Nanobody substitutions against HesB

The target is the Fe-S cluster assembly protein HesB from Actinomadura, possibly a single domain of it.

Target sequence: MLTLTDDAVTAISAMIAKPELPPRSGLRIAPREDDPESFFLILTSDPAPDDHVIDENGARIFLEPRAAKALADKSLHVRADGGGAIAFTLT

Starting nanobody, numbered sequentially: QVQLVESGGGVVQPGRSLRLSCAASGSFRYSNAVGWYRQAPGKQRELVASIRNVGGRTNYADSVKGRFTISRDNSKNTMYLQMNSLKPEDTAVYYCYADAWELRRGGPSEEIYYWGQGTQVTVSS

Predicted starting complex, target first:
């Protein structure tokens, strides 16, 4: 199963807890069809029917099934630079 | 994946209005933001308006604030740009776009953009 670092849990939970967002919002990861080494990562209001759902202390991730398999041994990191820019990485 | 088709462009006189439409294959709710860029001849492509898919926050270029309004209808996978009080400087090809973060192994995420073909808007007497 994809794991989240502590920084990722903190950043993602804060991102999706904003009051203007739907209550079940999360980050969806799905494979890019034209580049199998790449994944889309988007904010969305609900998971797709077949998505794997990770919820760690309010950090919600929705994994398209192929992404769930491909990322099973990875960790998702989040860094926030000064000024609020957010970057995601996989290790 | 999202594919985008613009419509509603044309030739109008100054002070008139146009409404642009952007239809998507796929769902707008699977992109982070959607919106419009424009490119006039000899100039760089510039942001006109955007709306976040979740939360609905809008952003406008200073040159169009108060005149243009972006909206969307997720049930129809369609986004609109209402363009009022058009001026000759609004003449450009207008492109709708959708973005997402691209997540790769071994590097930071990057924004990736999907673009429509463009629709011409010409404001001329």
């Amino acid at each position: 199963m994809l794991t989240l670092t502590d920084d990722a849990v903190t950043a993602i939970s804060a991102m999706i807890a904003k009051p203007e967002l739907p209550p079940r919002s999360g980050l969806r990861i799905a494979p890019r069809e034209d580049d199998p080494e790449s994944f889309f990562l988007i904010l969305t209001s609900d998971p797709a029917p077949d998505d794997h759902v990770i919820d760690e202390n309010g950090a919600r991730i929705f994994l398209e099934p192929r992404a769930a398999k491909a990322l099973a041994d990875k960790s998702l990191h989040v860094r926030a630079d000064g000024g609020g820019a957010i970057a995601f990485t996989l290790t | 994946q999202v594919q985008l088709v613009e419509s509603g462009g044309g030739v109008v006189q100054p002070g008139r209005s146009l409404r642009l439409s952007c239809a998507a294959s796929g769902s707008f709710r699977y992109s982070n933001a959607v919106g419009w860029y424009r490119q006039a001849p000899g100039k760089q492509r510039e942001l006109v308006a955007s709306i976040r898919n979740v939360g609905g926050r809008t952003n406008y270029a200073d040159s169009v604030k108060g005149r243009f309004t972006i909206s969307r209808d997720n049930s129809k996978n369609t986004m609109y740009l209402q363009m009022n009080s058009l001026k000759p400087e609004d003449t450009a090809v207008y492109y709708c776009y959708a973005d997402a973060w691209e997540l790769r192994r071994g590097g930071p995420s990057e924004e990736i953009y999907y673009w429509g073909q463009g629709t011409q808007v010409t404001v001329s007497s």

Every structure and effect on binding described here comes from computer prediction, not from measurement.

The first design puts Y30H into the nanobody's CDR1, and predicted affinity is about the same. Tyrosine lies against target R28 and I42, whereas the smaller histidine only grazes I42. Binder R29 also loses its salt bridge to target D46, and binder I112 leaves target F40, so these contacts appear dispensable. The starting sequence remains the baseline.

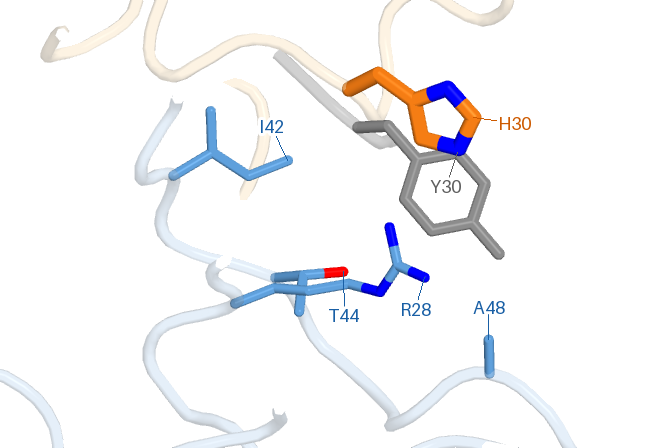
Y30H near target R28 and I42, with the old side chain gray, the new one orange and target residues blue. Throughout, dashed lines are the polar contacts of just the one model drawn; the discussion ignores those that don't recur across predictions.

With V54D in CDR2 and G107S in CDR3, the modelled interaction gets weaker. Valine sits among target L21, P22, L43 and T44; aspartate loses P22 and brings a charge to a largely nonpolar patch. Position 107 skims target F88 and T89 as either residue. The aspartate is the likelier cause, though it is not tested alone.

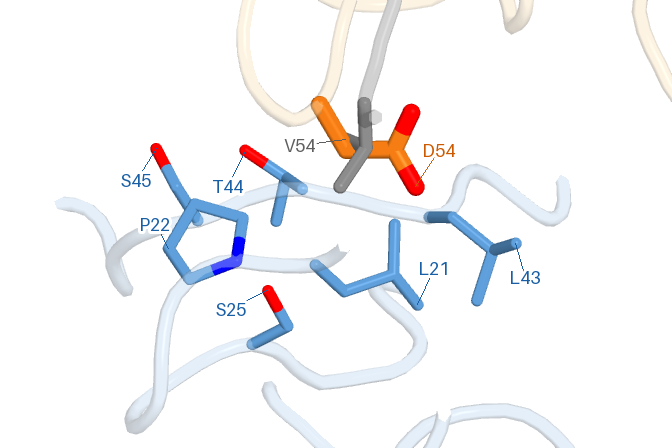
V54D with target L21, P22, L43 and T44.

W101L in CDR3 is expected to enhance affinity. Like tryptophan, leucine packs against target L41 and F88 and keeps a backbone hydrogen bond to L41. Elsewhere, binder Y30 settles against target A30 and F40, and binder E102 is no longer close to the like-charged target D35, although the R29 salt bridge is lost. A smaller hydrophobic side chain may let the loops seat more comfortably. This design becomes the baseline.

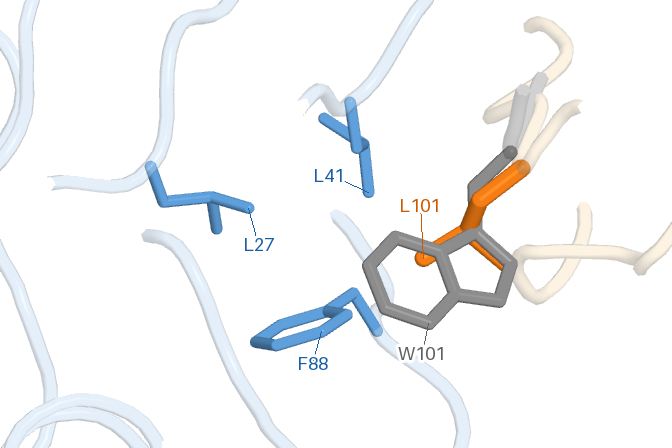
W101L with target L27, L41 and F88.

Combining V54G with L103V gives a predicted loss. Glycine gives up nearly all of valine's packing on the patch around target L21, L43 and T44, and binder N53 loses its hydrogen bond to the L43 backbone. In CDR3, V103 retains leucine's backbone bond to target F39 and its contacts with L41 and L90. The contacts point more toward position 54, but either substitution could contribute.

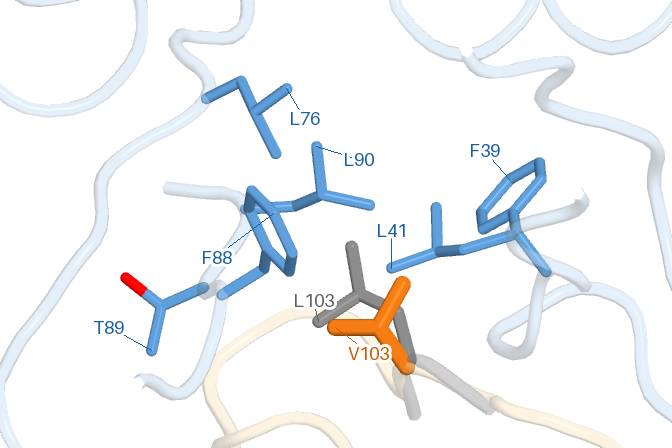
L103V with target F39, L41, F88 and L90.

V54T alone leaves the modelled interaction essentially unchanged. Threonine keeps target L43 and T44 while letting go of L21, P22 and S45. Its branched shape resembles valine's, which may be enough here. The baseline keeps valine.

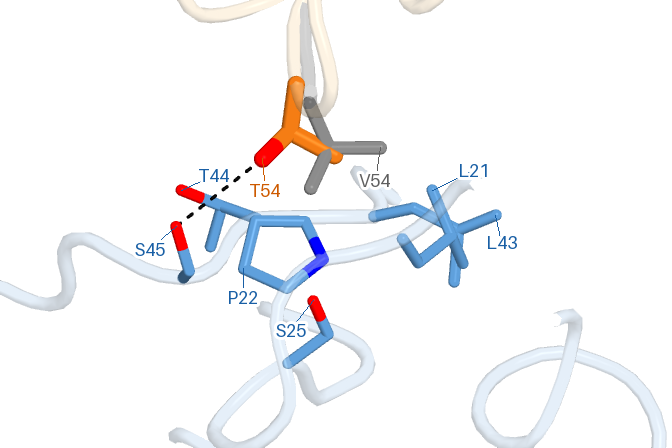
V54T with target L21, P22, L43 and T44.

The next design carries R29K, A100M and S109K, and the modelled interface deteriorates sharply. No reliable binding pose emerges. In the baseline, binder R29 only brushes target I42, A100 rests on target F40, and S109 packs against target F88 and hydrogen-bonds to its backbone. Longer side chains at 100 or 109 could crowd these close approaches, but the effects cannot be separated.

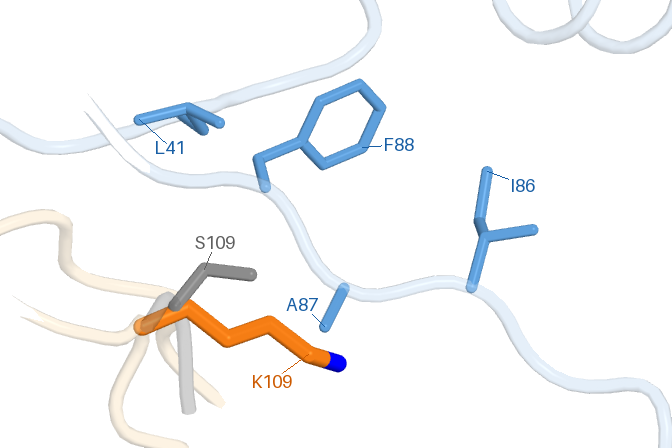
S109K with target L41, I86, A87 and F88.

Predicted affinity is far lower with L103D, and the model cannot place the nanobody with confidence. Leucine normally lies against target L41 and L90 while its backbone pairs with F39. Burying a carboxylate among these hydrophobic strand residues would cost its hydration, a plausible reason why this single substitution does so much damage.

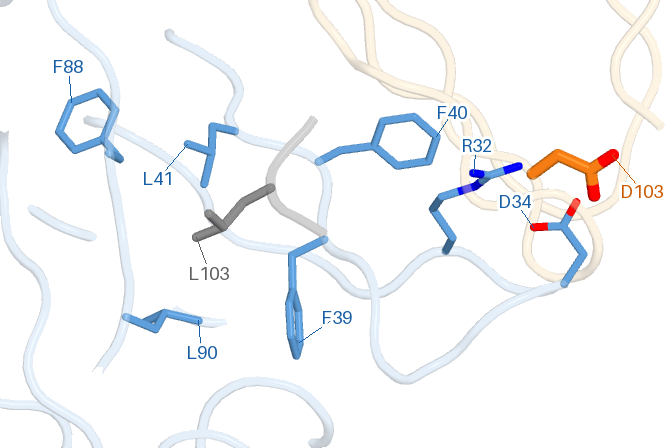
L103D laid onto the baseline's pose, with target F39, L41, F88 and L90.

Y30H, N53H and G56D together make the modelled interaction stronger. In CDR2, N53 hydrogen-bonds to the backbone of target L43; histidine instead packs against I42 and T44 and hydrogen-bonds to T44. Binder H30 keeps target F40 but loses A30, and position 56 has no lasting target contact before or after. The added packing at 53 is a reasonable explanation, though no design isolates it. All three substitutions enter the baseline.

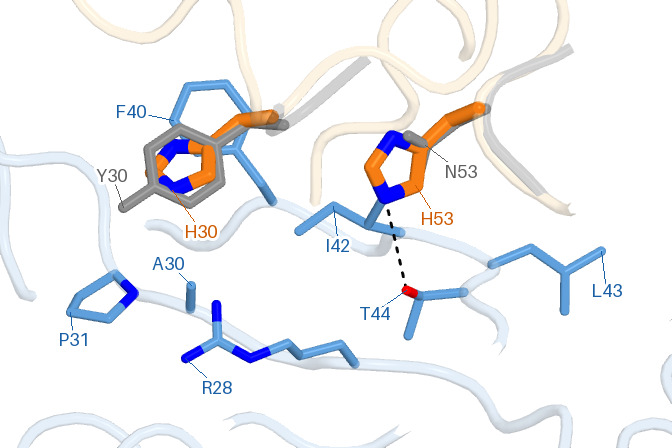
Y30H and N53H with target A30, F40, I42, L43 and T44.

A design with S27N and L101N is expected to reduce affinity. Position 27 in CDR1 stays clear of the target. Asparagine at 101 preserves the backbone bond and packing with target L41 but loses F88, suggesting that a short polar side chain covers this hydrophobic pair poorly.

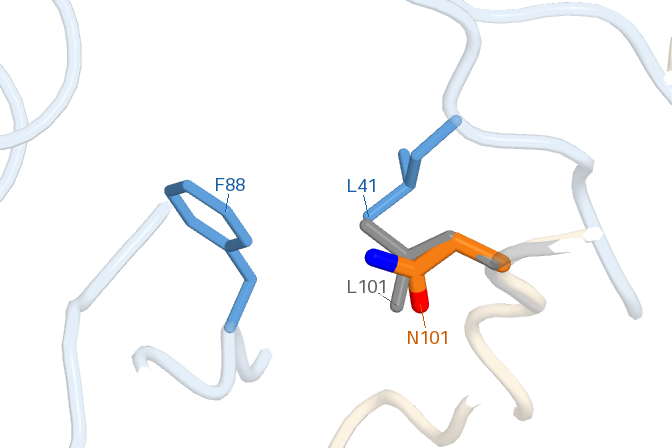
L101N with target L41 and F88.

L101A by itself produces a large predicted loss. Alanine also keeps the backbone bond and contact with target L41, but cannot reach F88. Since tryptophan and leucine both touch F88, reaching that ring with a nonpolar side chain appears to be an important job of position 101.

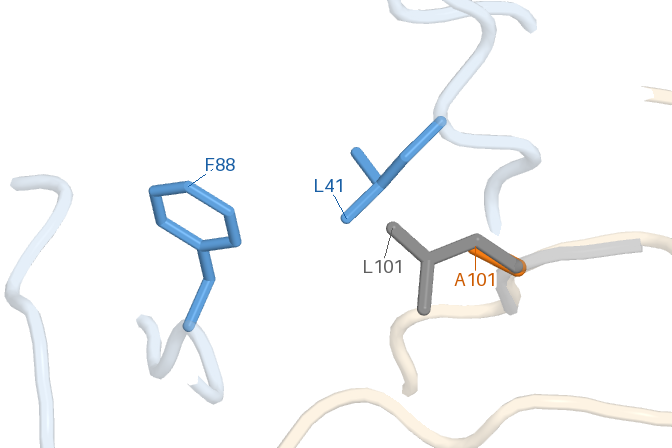
L101A with target L41 and F88.

With R29Y, S31D and L103P, the modelled interface is much poorer, and the pose becomes uncertain. Binder R29 and S31 make only glancing contact with target I42 in the baseline, while L103 is closely engaged. Proline has no amide hydrogen and restricts the backbone, so it could disrupt pairing with target F39 as well as packing on L41 and L90. The CDR1 substitutions may share responsibility.

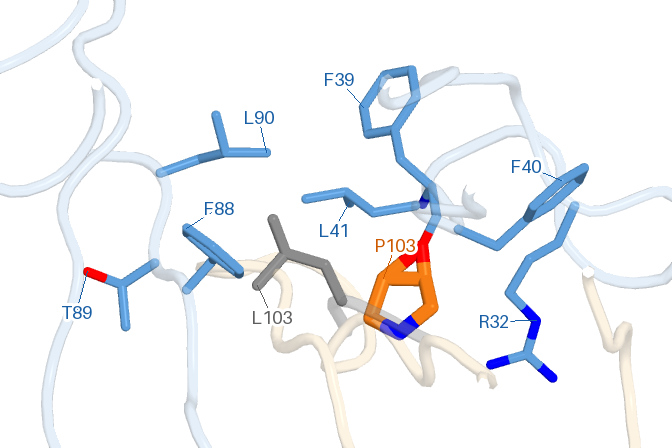
L103P with target F39, L41, F88 and L90.

Changing consecutive CDR3 residues through L101Y, E102R and L103V lowers predicted affinity steeply. No dependable pose is available to show new contacts. Binder E102 normally forms a salt bridge with target R32, so arginine would replace attraction with repulsion, while both flanking leucines are altered too. Bulk at 101 is not a sufficient explanation, since tryptophan fits there in the starting design.

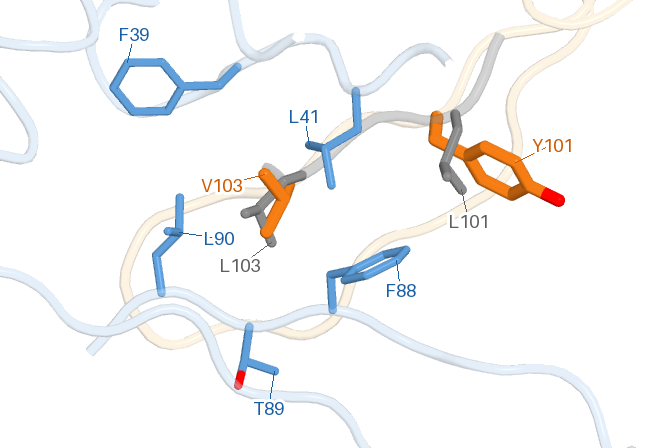
L101Y and L103V with target F39, L41, F88 and L90.

For S27L with S109W, the modelled interaction is far weaker. Position 27 still makes no steady contact. Tryptophan at 109 keeps the backbone pairing with target F88 and adds contacts with I86 and A87, but serine's side-chain hydrogen bond to F88 goes, and binder P108 leaves target R79. The large ring may displace the loop despite touching more of the target.

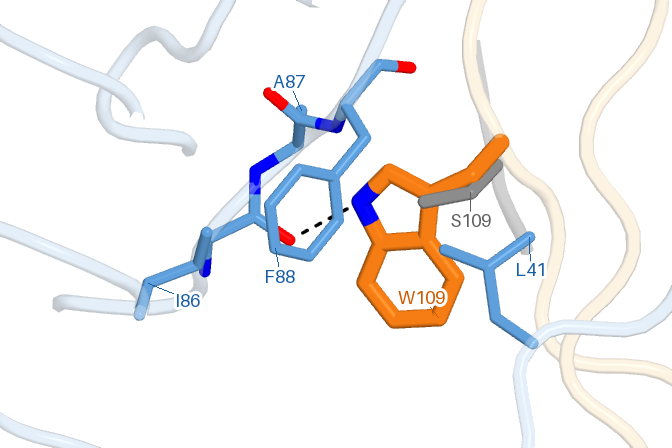
S109W with target L41, I86, A87 and F88.

S31A, V54Y and E102L are expected to reduce affinity greatly. Position 31 still just brushes target I42. Y54 adds target P22 to valine's contacts, but neighbouring binder H53 loses its hydrogen bond to target T44. L102 packs on target S38 and F40 and cannot form glutamate's salt bridge with R32. Either lost polar interaction could matter, and the extra packing does not appear to compensate.

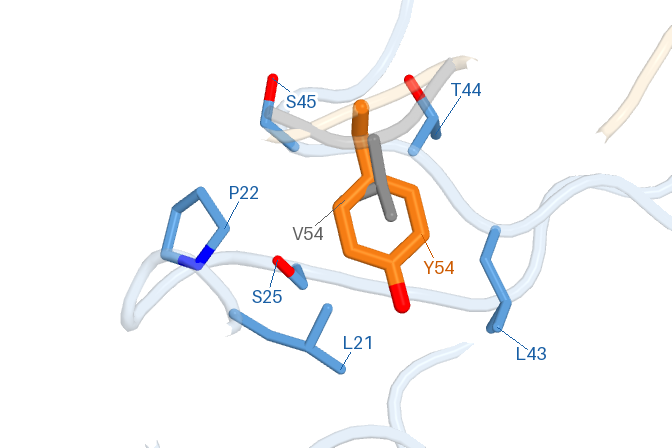
V54Y with target L21, P22, L43 and T44.

R52L in CDR2 and D99K in CDR3 bring a predicted gain. Neither position has a steady target contact before or after, and the only addition is a hydrogen bond from the backbone of binder G55 to target S45. An indirect effect on loop shape is possible, but the contacts do not settle the cause. Both substitutions are carried into the baseline.

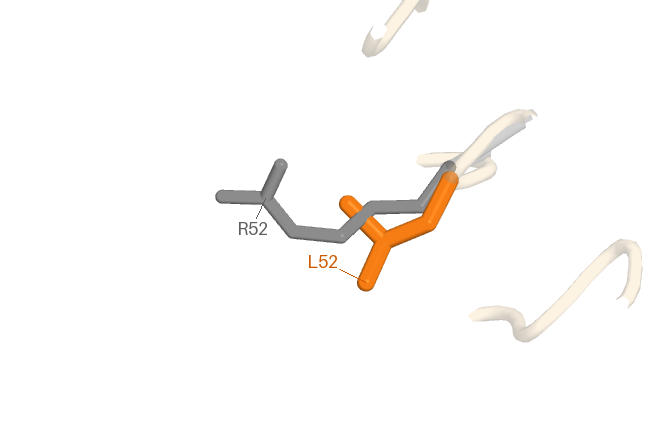
R52L, with no target residue close enough to be drawn.

Pairing S31A with R104K makes little difference to predicted affinity. Position 31 remains on the fringe of target I42. In CDR3, lysine behaves like arginine, resting on target S38 near the like-charged R32. Binder R105 loses its salt bridge with target D35 at no evident cost. The baseline stands.

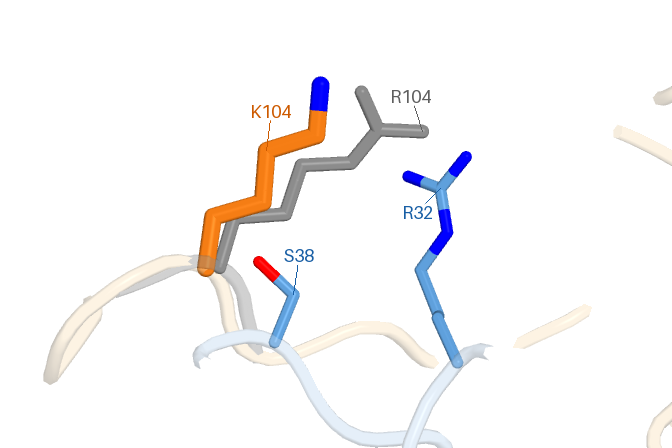
R104K with target R32 and S38.

R104K on its own also leaves the modelled interface about level. Contact with target S38 and the positive charge near R32 both persist, so the two basic residues seem interchangeable here. Arginine is retained.

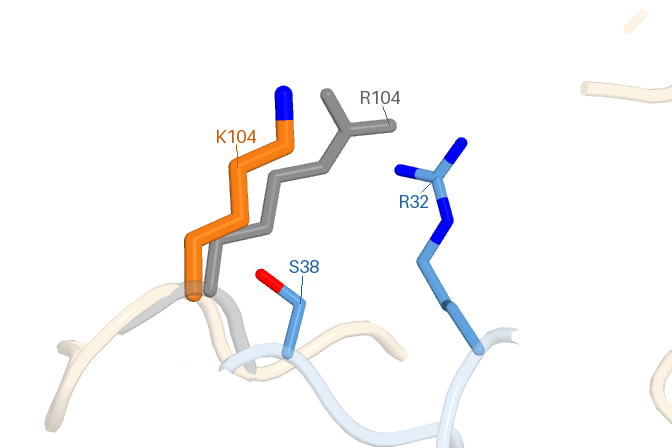
R104K as a single substitution, with target R32 and S38.

The best design overall carries Y30H, R52L, N53H, G56D, D99K and W101L. Its interface is confidently modelled, and its predicted affinity is far higher than that of the starting nanobody.

Final sequence: QVQLVESGGGVVQPGRSLRLSCAASGSFRHSNAVGWYRQAPGKQRELVASILHVGDRTNYADSVKGRFTISRDNSKNTMYLQMNSLKPEDTAVYYCYAKALELRRGGPSEEIYYWGQGTQVTVSS

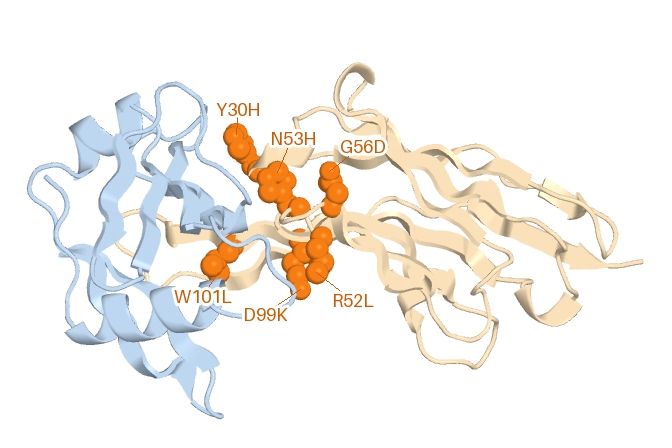
The final complex, with the target pale blue, the binder pale orange and side chains that differ from the start as orange spheres.

Against this target, the predictions favor a CDR3 that pairs its backbone with exposed strands: binder 101 with target L41, 103 with F39, 106 with L90 and 109 with F88. Leucines at 101 and 103 cover the hydrophobic surface of target L41, F88 and L90. These have the firmest support, since alanine at 101 and aspartate at 103 each cause a large predicted loss alone. Evidence from combined substitutions also favors glutamate at 102 opposite target R32, and small residues at 100 and 109.

In CDR2, the predictions favor a compact branched residue at 54, valine or threonine, against target L43 and T44, and probably histidine at 53 beside I42 and T44. L52 and K99 help as a pair without steady target contact, while 104 accepts either arginine or lysine. The changes to avoid are short or polar side chains at 101 and a negative charge at 103. With less certainty, the same goes for proline at 103, loss of the acid at 102, bulk at 109, and glycine, aspartate or tyrosine at 54.